The target is the ATP-cone domain of 2-phosphoglycerate kinase from Methanococcus maripaludis.

Target sequence: SRILVTDKEYDMPFSKGLLARSLSAAGMKPSESYTLAREIERDLNEQNVLKISKDELRRRVYYTLINRDYEGIGEKYLLWRRVLKKHS

Starting nanobody, numbered sequentially along the chain: QLQLVESGGGLVQAGGSMRLSCAASRNVRISLLGWHRQAPGKQRELVAKINSRGIKYADSVKGRFTISRDNTKNTVYLQMNSLKVEDTAVYYCAAIDVAAGQEYWGQGTQVTVSS

The two are predicted to dock like this:
């Protein structure tokens, strides 16, 4: 992917696989997880996003989940990310 | 810088009707539009929402309230019929811009239903 996910110390390429695994860890079925990750990548590309911060990506994923009636998964996704951020 | 402004609230007798409006200050890609309410001493609760999957209502308002959207005016409405005293609350409009990763809330409008 040409999209970079930025952090204070480094940038890394956006990964549909990593995002899909995070969604599955939050309770989404694997087939839906990959489909949603692909759609998010497509939206970023269509919007000509070349860099996105981890926080911006997290919020975009969360609100995508809420908008698609995945509220429970969205809450787990957001909580899971906050816990990891605190221990990093 | 998006602002949501609710209007249409006030005092109404039980059994009456009222229509709330929520106007956005600018045209944005708003993916989820919804109404929430908060009665004194209670937590804020979802009343109705419109998202990419459709429209959903809280059980307590089904059949009495109707949410609708006018994209040409950047406005969402809540038509409230057969109002009950327990519908008394401050009603808040909320919107999500998925692309911006941001959530917006109005300041609220008071709805008071008297018996």
């Amino acid at each position: 992917s040409r999209i970079l996910v930025t952090d204070k110390e480094y940038d890394m390429p956006f990964s549909k696989g990593l995002l899909a695994r995070s969604l599955s860890a939050a309770g989404m079925k694997p087939s839906e997880s990959y489909t949603l990750a692909r759609e998010i990548e497509r939206d970023l590309n269509e919007q000509n996003v070349l860099k996105i911060s981890k926080d911006e990506l997290r919020r975009r994923v969360y609100y995508t989940l809420i908008n698609r009636d995945y509220e429970g998964i969205g809450e787990k996704y957001l909580l899971w990310r906050r816990v990891l951020k605190k221990h990093s | 810088q998006l602002q949501l402004v609710e209007s249409g609230g006030g005092l109404v007798q039980a059994g009456g009707s009222m229509r709330l409006s929520c106007a956005a200050s600018r045209n944005v890609r708003i993916s989820l539009l919804g109404w929430h309410r908060q009665a004194p001493g209670k937590q804020r609760e979802l009343v109705a929402k419109i998202n990419s999957r459709g429209i959903k209502y809280a059980d307590s308002v089904k059949g009495r309230f109707t949410i609708s959207r006018d994209n040409t005016k950047n406005t969402v409405y809540l038509q409230m019929n057969s109002l009950k005293v327990e519908d008394t609350a401050v009603y808040y409009c909320a919107a999500i811009d998925v692309a911006a990763g941001q959530e917006y809330w109005g300041q609220g409008t008071q709805v008071t239903v008297s018996s």

All structures and all effects of sequence changes described here are computed predictions rather than measurements.

## Candidate 1: G101I+E103V

In the binder's CDR3 loop, G101 makes a backbone hydrogen bond to target R59, while E103 hydrogen-bonds to target Y63 and lies against it. Making both positions hydrophobic is strongly disfavored by the calculation, and the starting design remains the parent sequence. No reliable binding arrangement emerges. Isoleucine may crowd the space that glycine occupies, or valine may be a poor partner for Y63, but the two effects cannot be separated.

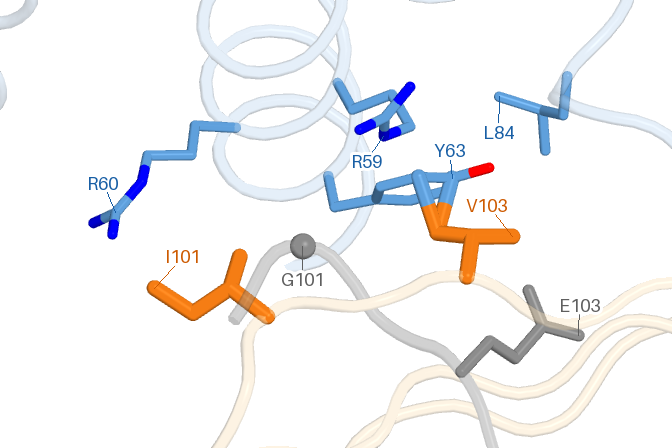
G101I+E103V near target R59, R60, Y63 and L84, with old side chains gray, new ones orange and target residues blue. Throughout, dashed lines are the polar contacts of just the one model drawn; some don't hold up in repeat predictions, and the text doesn't count them.

## Candidate 2: S31N+A99Y

Binder S31, in CDR1, grazes target N67, and the backbone of A99, in CDR3, hydrogen-bonds to target R60. The two substitutions are predicted to impair binding and are dropped. The tyrosine keeps the backbone bond and rests against target D43, Q47 and R60, while N31 has no stable partner. Binder K49 loses its salt bridge to target D69, and binder N51 its bond to the backbone of target N67. These losses in CDR2 may outweigh the added packing.

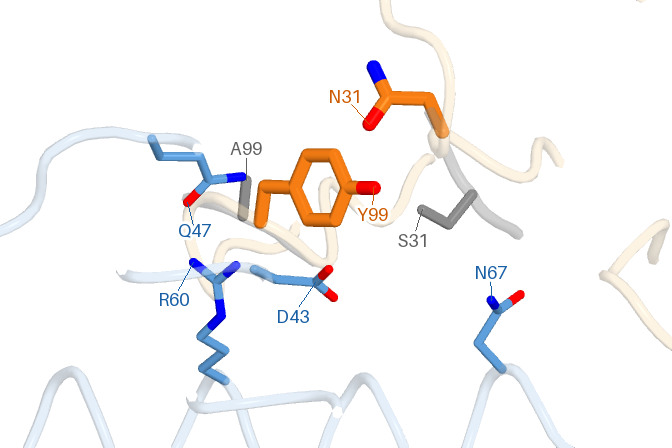
S31N+A99Y with target D43, Q47, R60 and N67.

## Candidate 3: V98A+E103T

This candidate shortens two CDR3 side chains: V98, which nestles against target Y63, T64 and N67, and E103, which also engages Y63. The result is a large predicted loss, and the parent sequence stands. The binder can no longer be placed with confidence. Stripping two methyl groups from valine plausibly weakens the packing against the target helix, although threonine may share the blame.

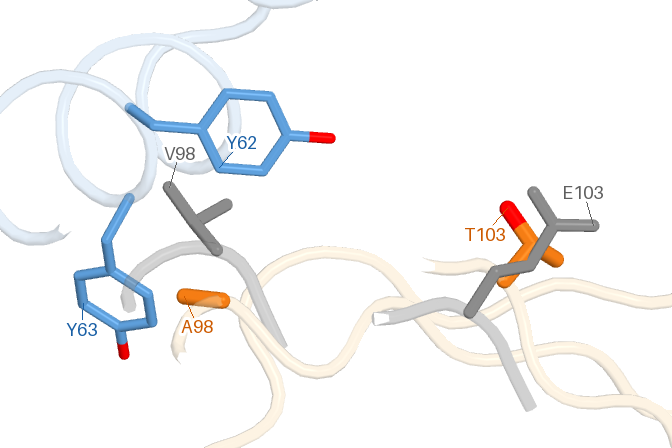
V98A+E103T near target Y62 and Y63, with the old binder superimposed on the new pose.

## Candidate 4: R29N+S31T

Both substitutions fall in CDR1, where R29 has no lasting contact with the target and S31 only brushes target N67. The pair is predicted to be harmless but offers no advantage, so it is not kept. N29 stays unengaged, and T31 touches N67 as lightly as serine does. Both positions probably lie too far toward the edge of the interface for these changes to matter.

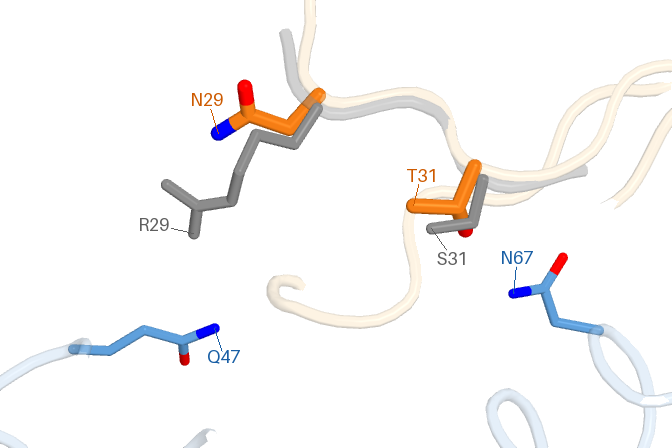
R29N+S31T with target Q47 and N67.

## Candidate 5: V98M+E103F

Binder V98 and E103, both in contact with target Y63, now give way to larger hydrophobic residues. This is predicted to be severely damaging, and the candidate is set aside. There is no dependable complex from which to read a cause. Methionine may fit less neatly than compact, branched valine, or phenylalanine may be too bulky and nonpolar to replace glutamate.

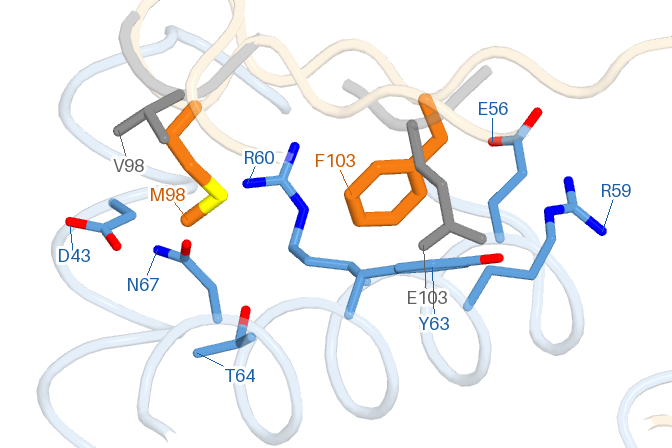
V98M+E103F among target D43, E56, R59, R60, Y63, T64 and N67, with the old binder superimposed on the new pose.

## Candidate 6: G101A

A single methyl group is added at binder G101, whose backbone bonds to target R59. The calculation is essentially indifferent, and the parent sequence is unchanged. Alanine preserves the hydrogen bond and adds packing against target R59 and R60. There appears to be room for a small side chain here, but extra contact does not automatically improve a design.

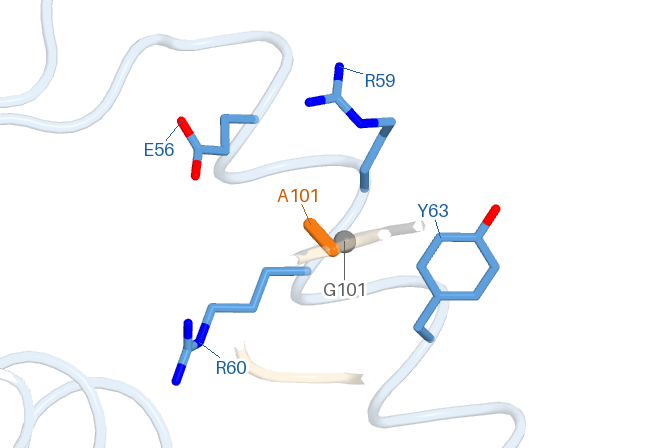
G101A with target E56, R59, R60 and Y63.

## Candidate 7: A99D

Binder A99, which meets target R60 through its backbone, takes on a negative charge. The substitution is predicted to be tolerated, without benefit, and is not adopted. Aspartate keeps the backbone bond, forms a salt bridge with R60 and hydrogen-bonds to target Q47. It also approaches target D43. Repulsion between these like charges, along with the cost of removing water from a carboxylate, may cancel the new attractions.

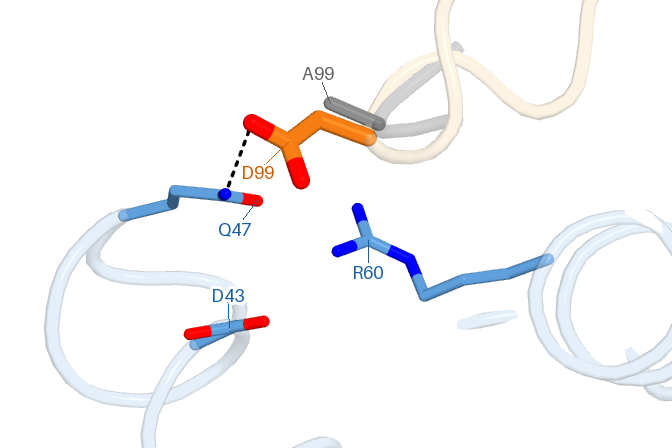
A99D with target D43, Q47 and R60.

## Candidate 8: L32Y+G101A

L32, in the binder's CDR1, only just reaches target I66 and N67. Here it becomes tyrosine, and G101, the backbone partner of target R59, again becomes alanine. The combination is predicted to improve binding and becomes the parent sequence.

Y32 packs against I66 and N67, A101 lies against target R59 and R60, and binder S31 gains a hydrogen bond to N67. Because G101A alone is neutral, tyrosine is the likely source of the gain. Its longer, flat side chain seems to fill a gap that leucine leaves open.

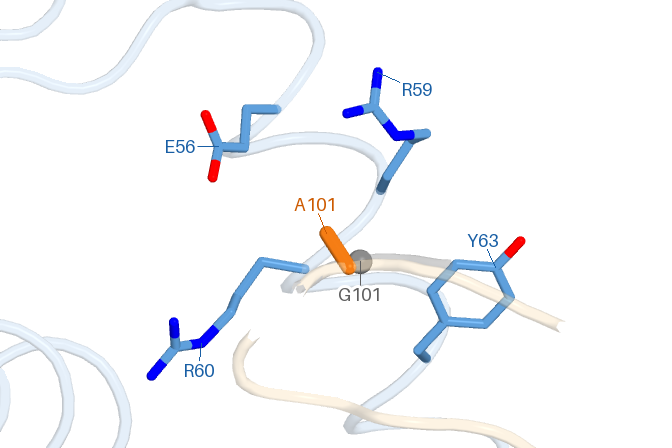
G101A with target E56, R59, R60 and Y63.

## Candidate 9: Y32V+R53Y

Binder Y32, lying against target I66 and N67, shrinks to valine, while R53, which rests on target R68 and D69 from CDR2, becomes tyrosine. The calculation disfavors the pair, and neither is retained. V32 touches N67 but not I66, and Y53 shifts to N67 and R68. Binder S52 also loses its bonds to the backbone of target N67. Both the uncovered I66 and the disturbed CDR2 network could contribute.

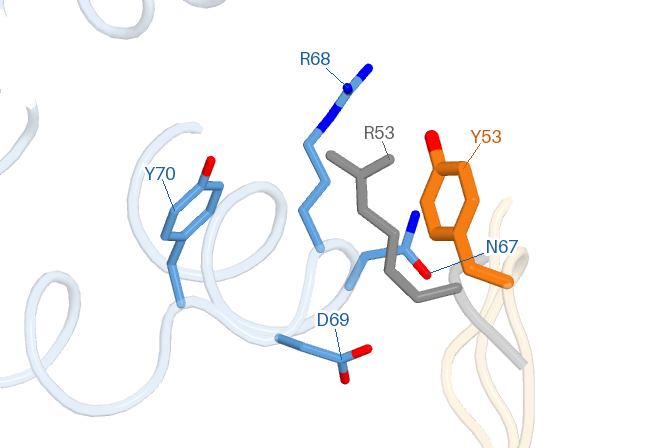
R53Y with target N67, R68, D69 and Y70.

## Candidate 10: S31N+Q102K

In the parent sequence, S31 hydrogen-bonds to target N67, and Q102 in CDR3 skims target Y63. Replacing them yields a slight predicted gain, and both substitutions are carried forward. The contacts do not explain it: N31 gives up the hydrogen bond, binder Y32 loses its packing on N67, and K102 is as marginal a partner for Y63 as glutamine is.

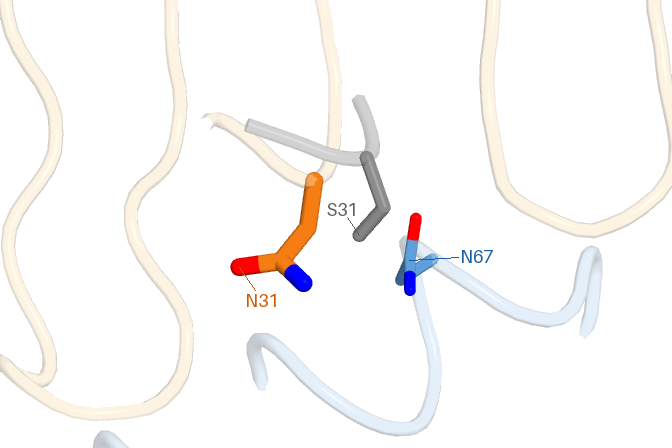
S31N beside target N67.

## Candidate 11: D97N+A100L

Neither D97 nor A100, both in CDR3, has a consistent partner on the target. Neutralizing the first and enlarging the second leaves predicted binding about the same, so the parent sequence stays. The new residues are equally unengaged, which may account for the result. Contacts appear from binder framework residues H36 and Q43 to target L84 and K85, respectively, without evident benefit.

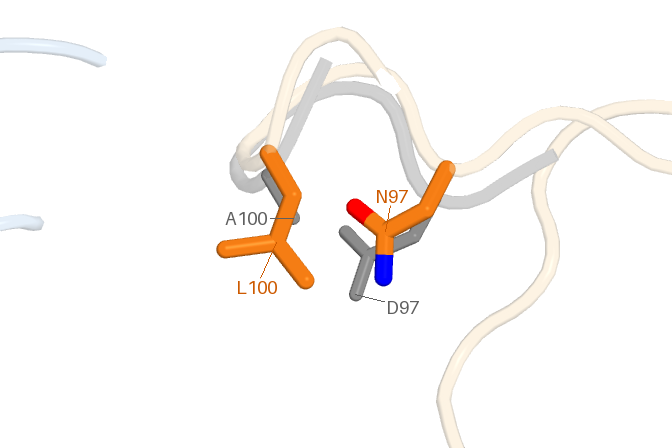
D97N+A100L, with no target residue near enough to be drawn.

## Candidate 12: K56Y+E103D

Binder K56, in CDR2, forms a salt bridge with target D69, and E103 bonds to and packs against target Y63. Changing them to tyrosine and aspartate is predicted to be harmful, and the candidate is discarded. D103 preserves both interactions with Y63, whereas Y56 has no stable contact. The lost salt bridge is therefore the likelier cause, although K56Y is not tested alone.

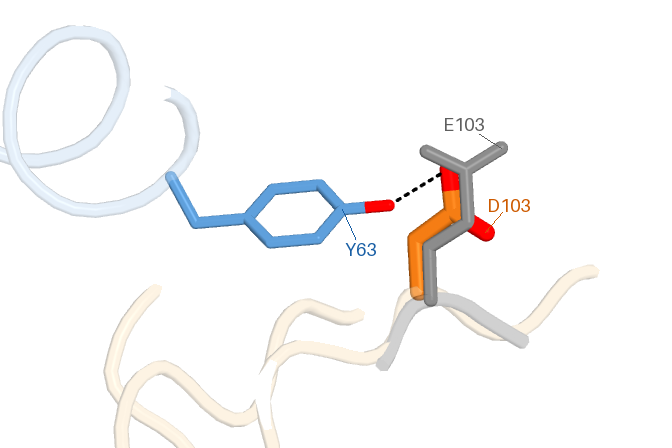
E103D beside target Y63.

## Candidate 13: N31S+V98A

Binder N31, in faint contact with target N67, returns to serine, and V98 is trimmed where it meets target Y63, T64 and N67. A large predicted loss follows, leaving the parent sequence in place. No convincing pose is found. Serine at position 31 is compatible with earlier complexes, so suspicion falls on V98A. Candidates 3 and 5, which also replace this valine, fare similarly with different accompanying substitutions.

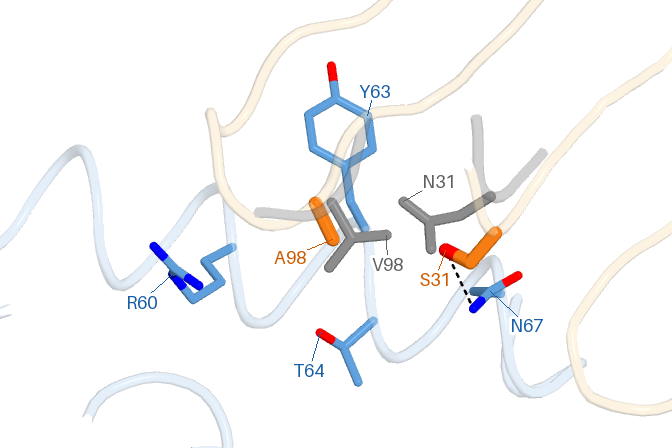
N31S+V98A with target R60, Y63, T64 and N67.

## Candidate 14: S52H+K102Y

S52 ties the binder's CDR2 to target N67 through hydrogen bonds involving both backbones, while K102 lightly touches target Y63. Aromatic residues at these positions are predicted to impair binding and are not kept. H52 retains the bonds made by its own backbone and packs against target N67 and R68, but serine's side-chain bond to the N67 backbone is gone. Y102 engages target K86, and binder R44 reaches target H87. The small serine hydroxyl may be worth more than these additions, though either substitution could be responsible.

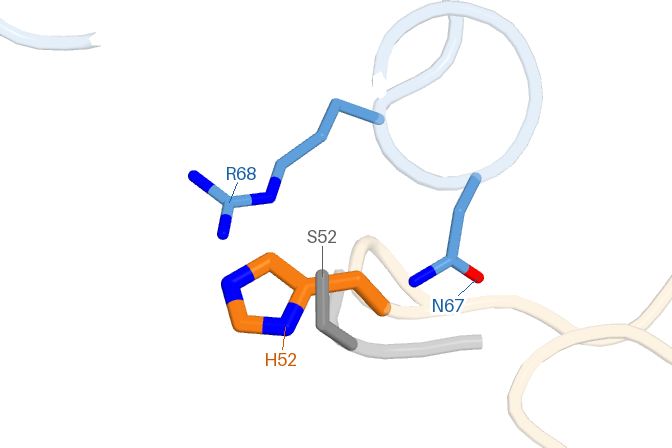
S52H with target N67 and R68.

## Candidate 15: Y32L+K102Q

Two binder positions revert to their starting residues: Y32, which covers target I66, and K102, at the fringe of target Y63. The calculation strongly disfavors this, and the parent sequence holds. L32 scarcely reaches I66, while Q102 remains peripheral. Binder K49 and K56 both lose their salt bridges to target D69, and binder A101 no longer packs against target R59. Together with candidates 8 and 9, this suggests that Y32 helps seat the wider interface, although K102Q may contribute.

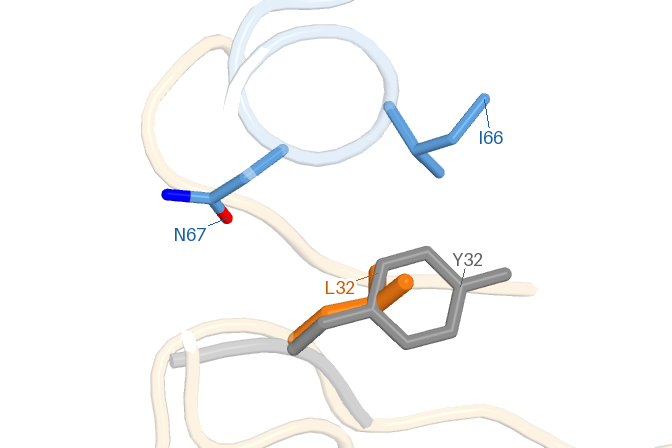
Y32L with target I66 and N67.

## Candidate 16: D97S

Binder D97, with no persistent target contact, is replaced by serine. This is predicted to be advantageous, and the candidate becomes the parent sequence. The contacts offer no explanation, since S97 is also unengaged and binder V98 loses its packing on target T64 and N67, keeping only Y63. An effect on the shape of CDR3 is possible. Charge removal alone is a doubtful reason, because D97N brings no gain when paired with A100L.

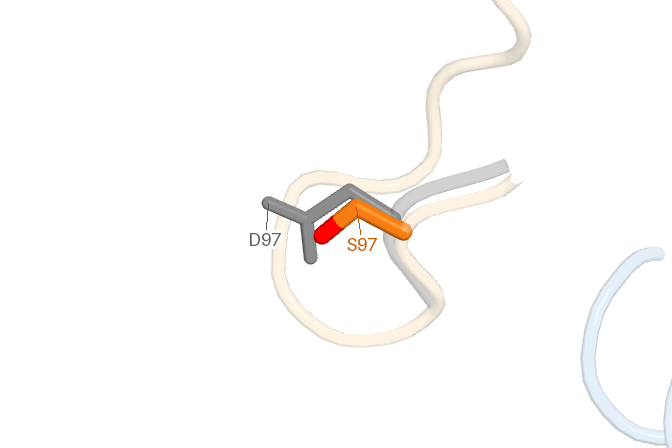
D97S, with no target residue near enough to be drawn.

## Candidate 17: E103S

In the current parent sequence, E103 lies against target Y63 without a hydrogen bond. Serine is predicted to be tolerated here but no better, and is not adopted. S103 maintains the packing and forms a hydrogen bond to Y63, suggesting that a small polar residue can serve and that the negative charge is dispensable.

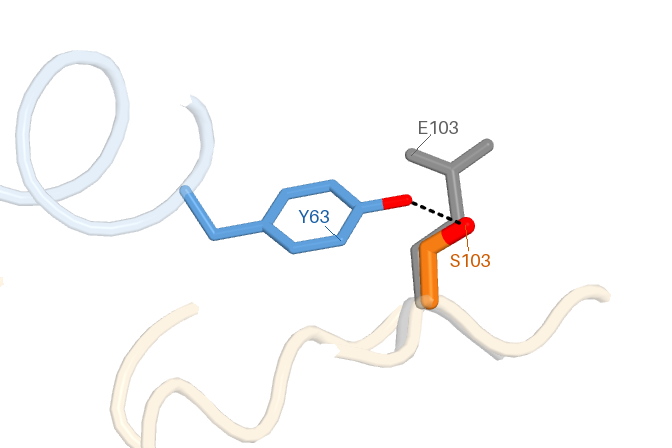
E103S beside target Y63.

## The final design and what the target favors

The best design overall is candidate 16, which carries S31N+L32Y+D97S+G101A+Q102K. It shows a large predicted gain over the start, and its interface is modelled with moderate confidence.

Final sequence: QLQLVESGGGLVQAGGSMRLSCAASRNVRINYLGWHRQAPGKQRELVAKINSRGIKYADSVKGRFTISRDNTKNTVYLQMNSLKVEDTAVYYCAAISVAAAKEYWGQGTQVTVSS

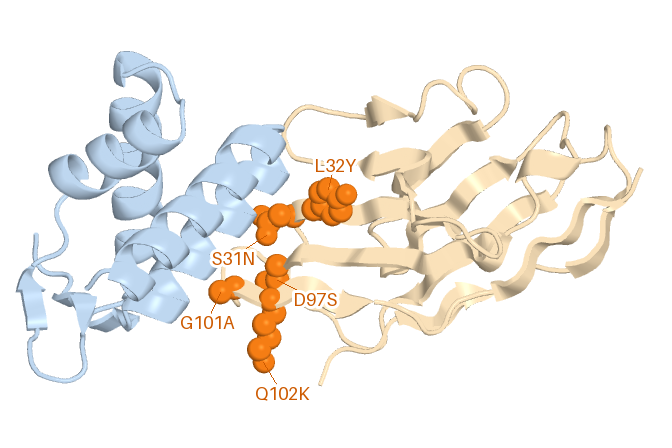
The final complex, with the target pale blue, the binder pale orange and side chains that differ from the start as orange spheres.

Along the target helix bearing R59, R60, Y63 and I66, the predictions favor closely fitted side chains: tyrosine at binder position 32 over I66, and valine at 98 against Y63, alongside I96. Glycine or alanine suits position 101, and a polar residue such as glutamate or serine suits 103. Serine is favored at 97, apparently through an indirect effect.

Around target N67, D69 and E71, the predictions favor keeping the binder's polar CDR2 intact. N51 and S52 supply hydrogen bonds, R53 provides packing, and K49 and K56 set positive charges against the acidic residues.

The changes to avoid, judged mostly from paired substitutions, are replacing V98, shrinking Y32, making position 103 hydrophobic, crowding 101, and putting aromatic residues at 52, 53 or 56. Added contacts at position 99 or from the binder framework bring no predicted gain in the candidates that make them.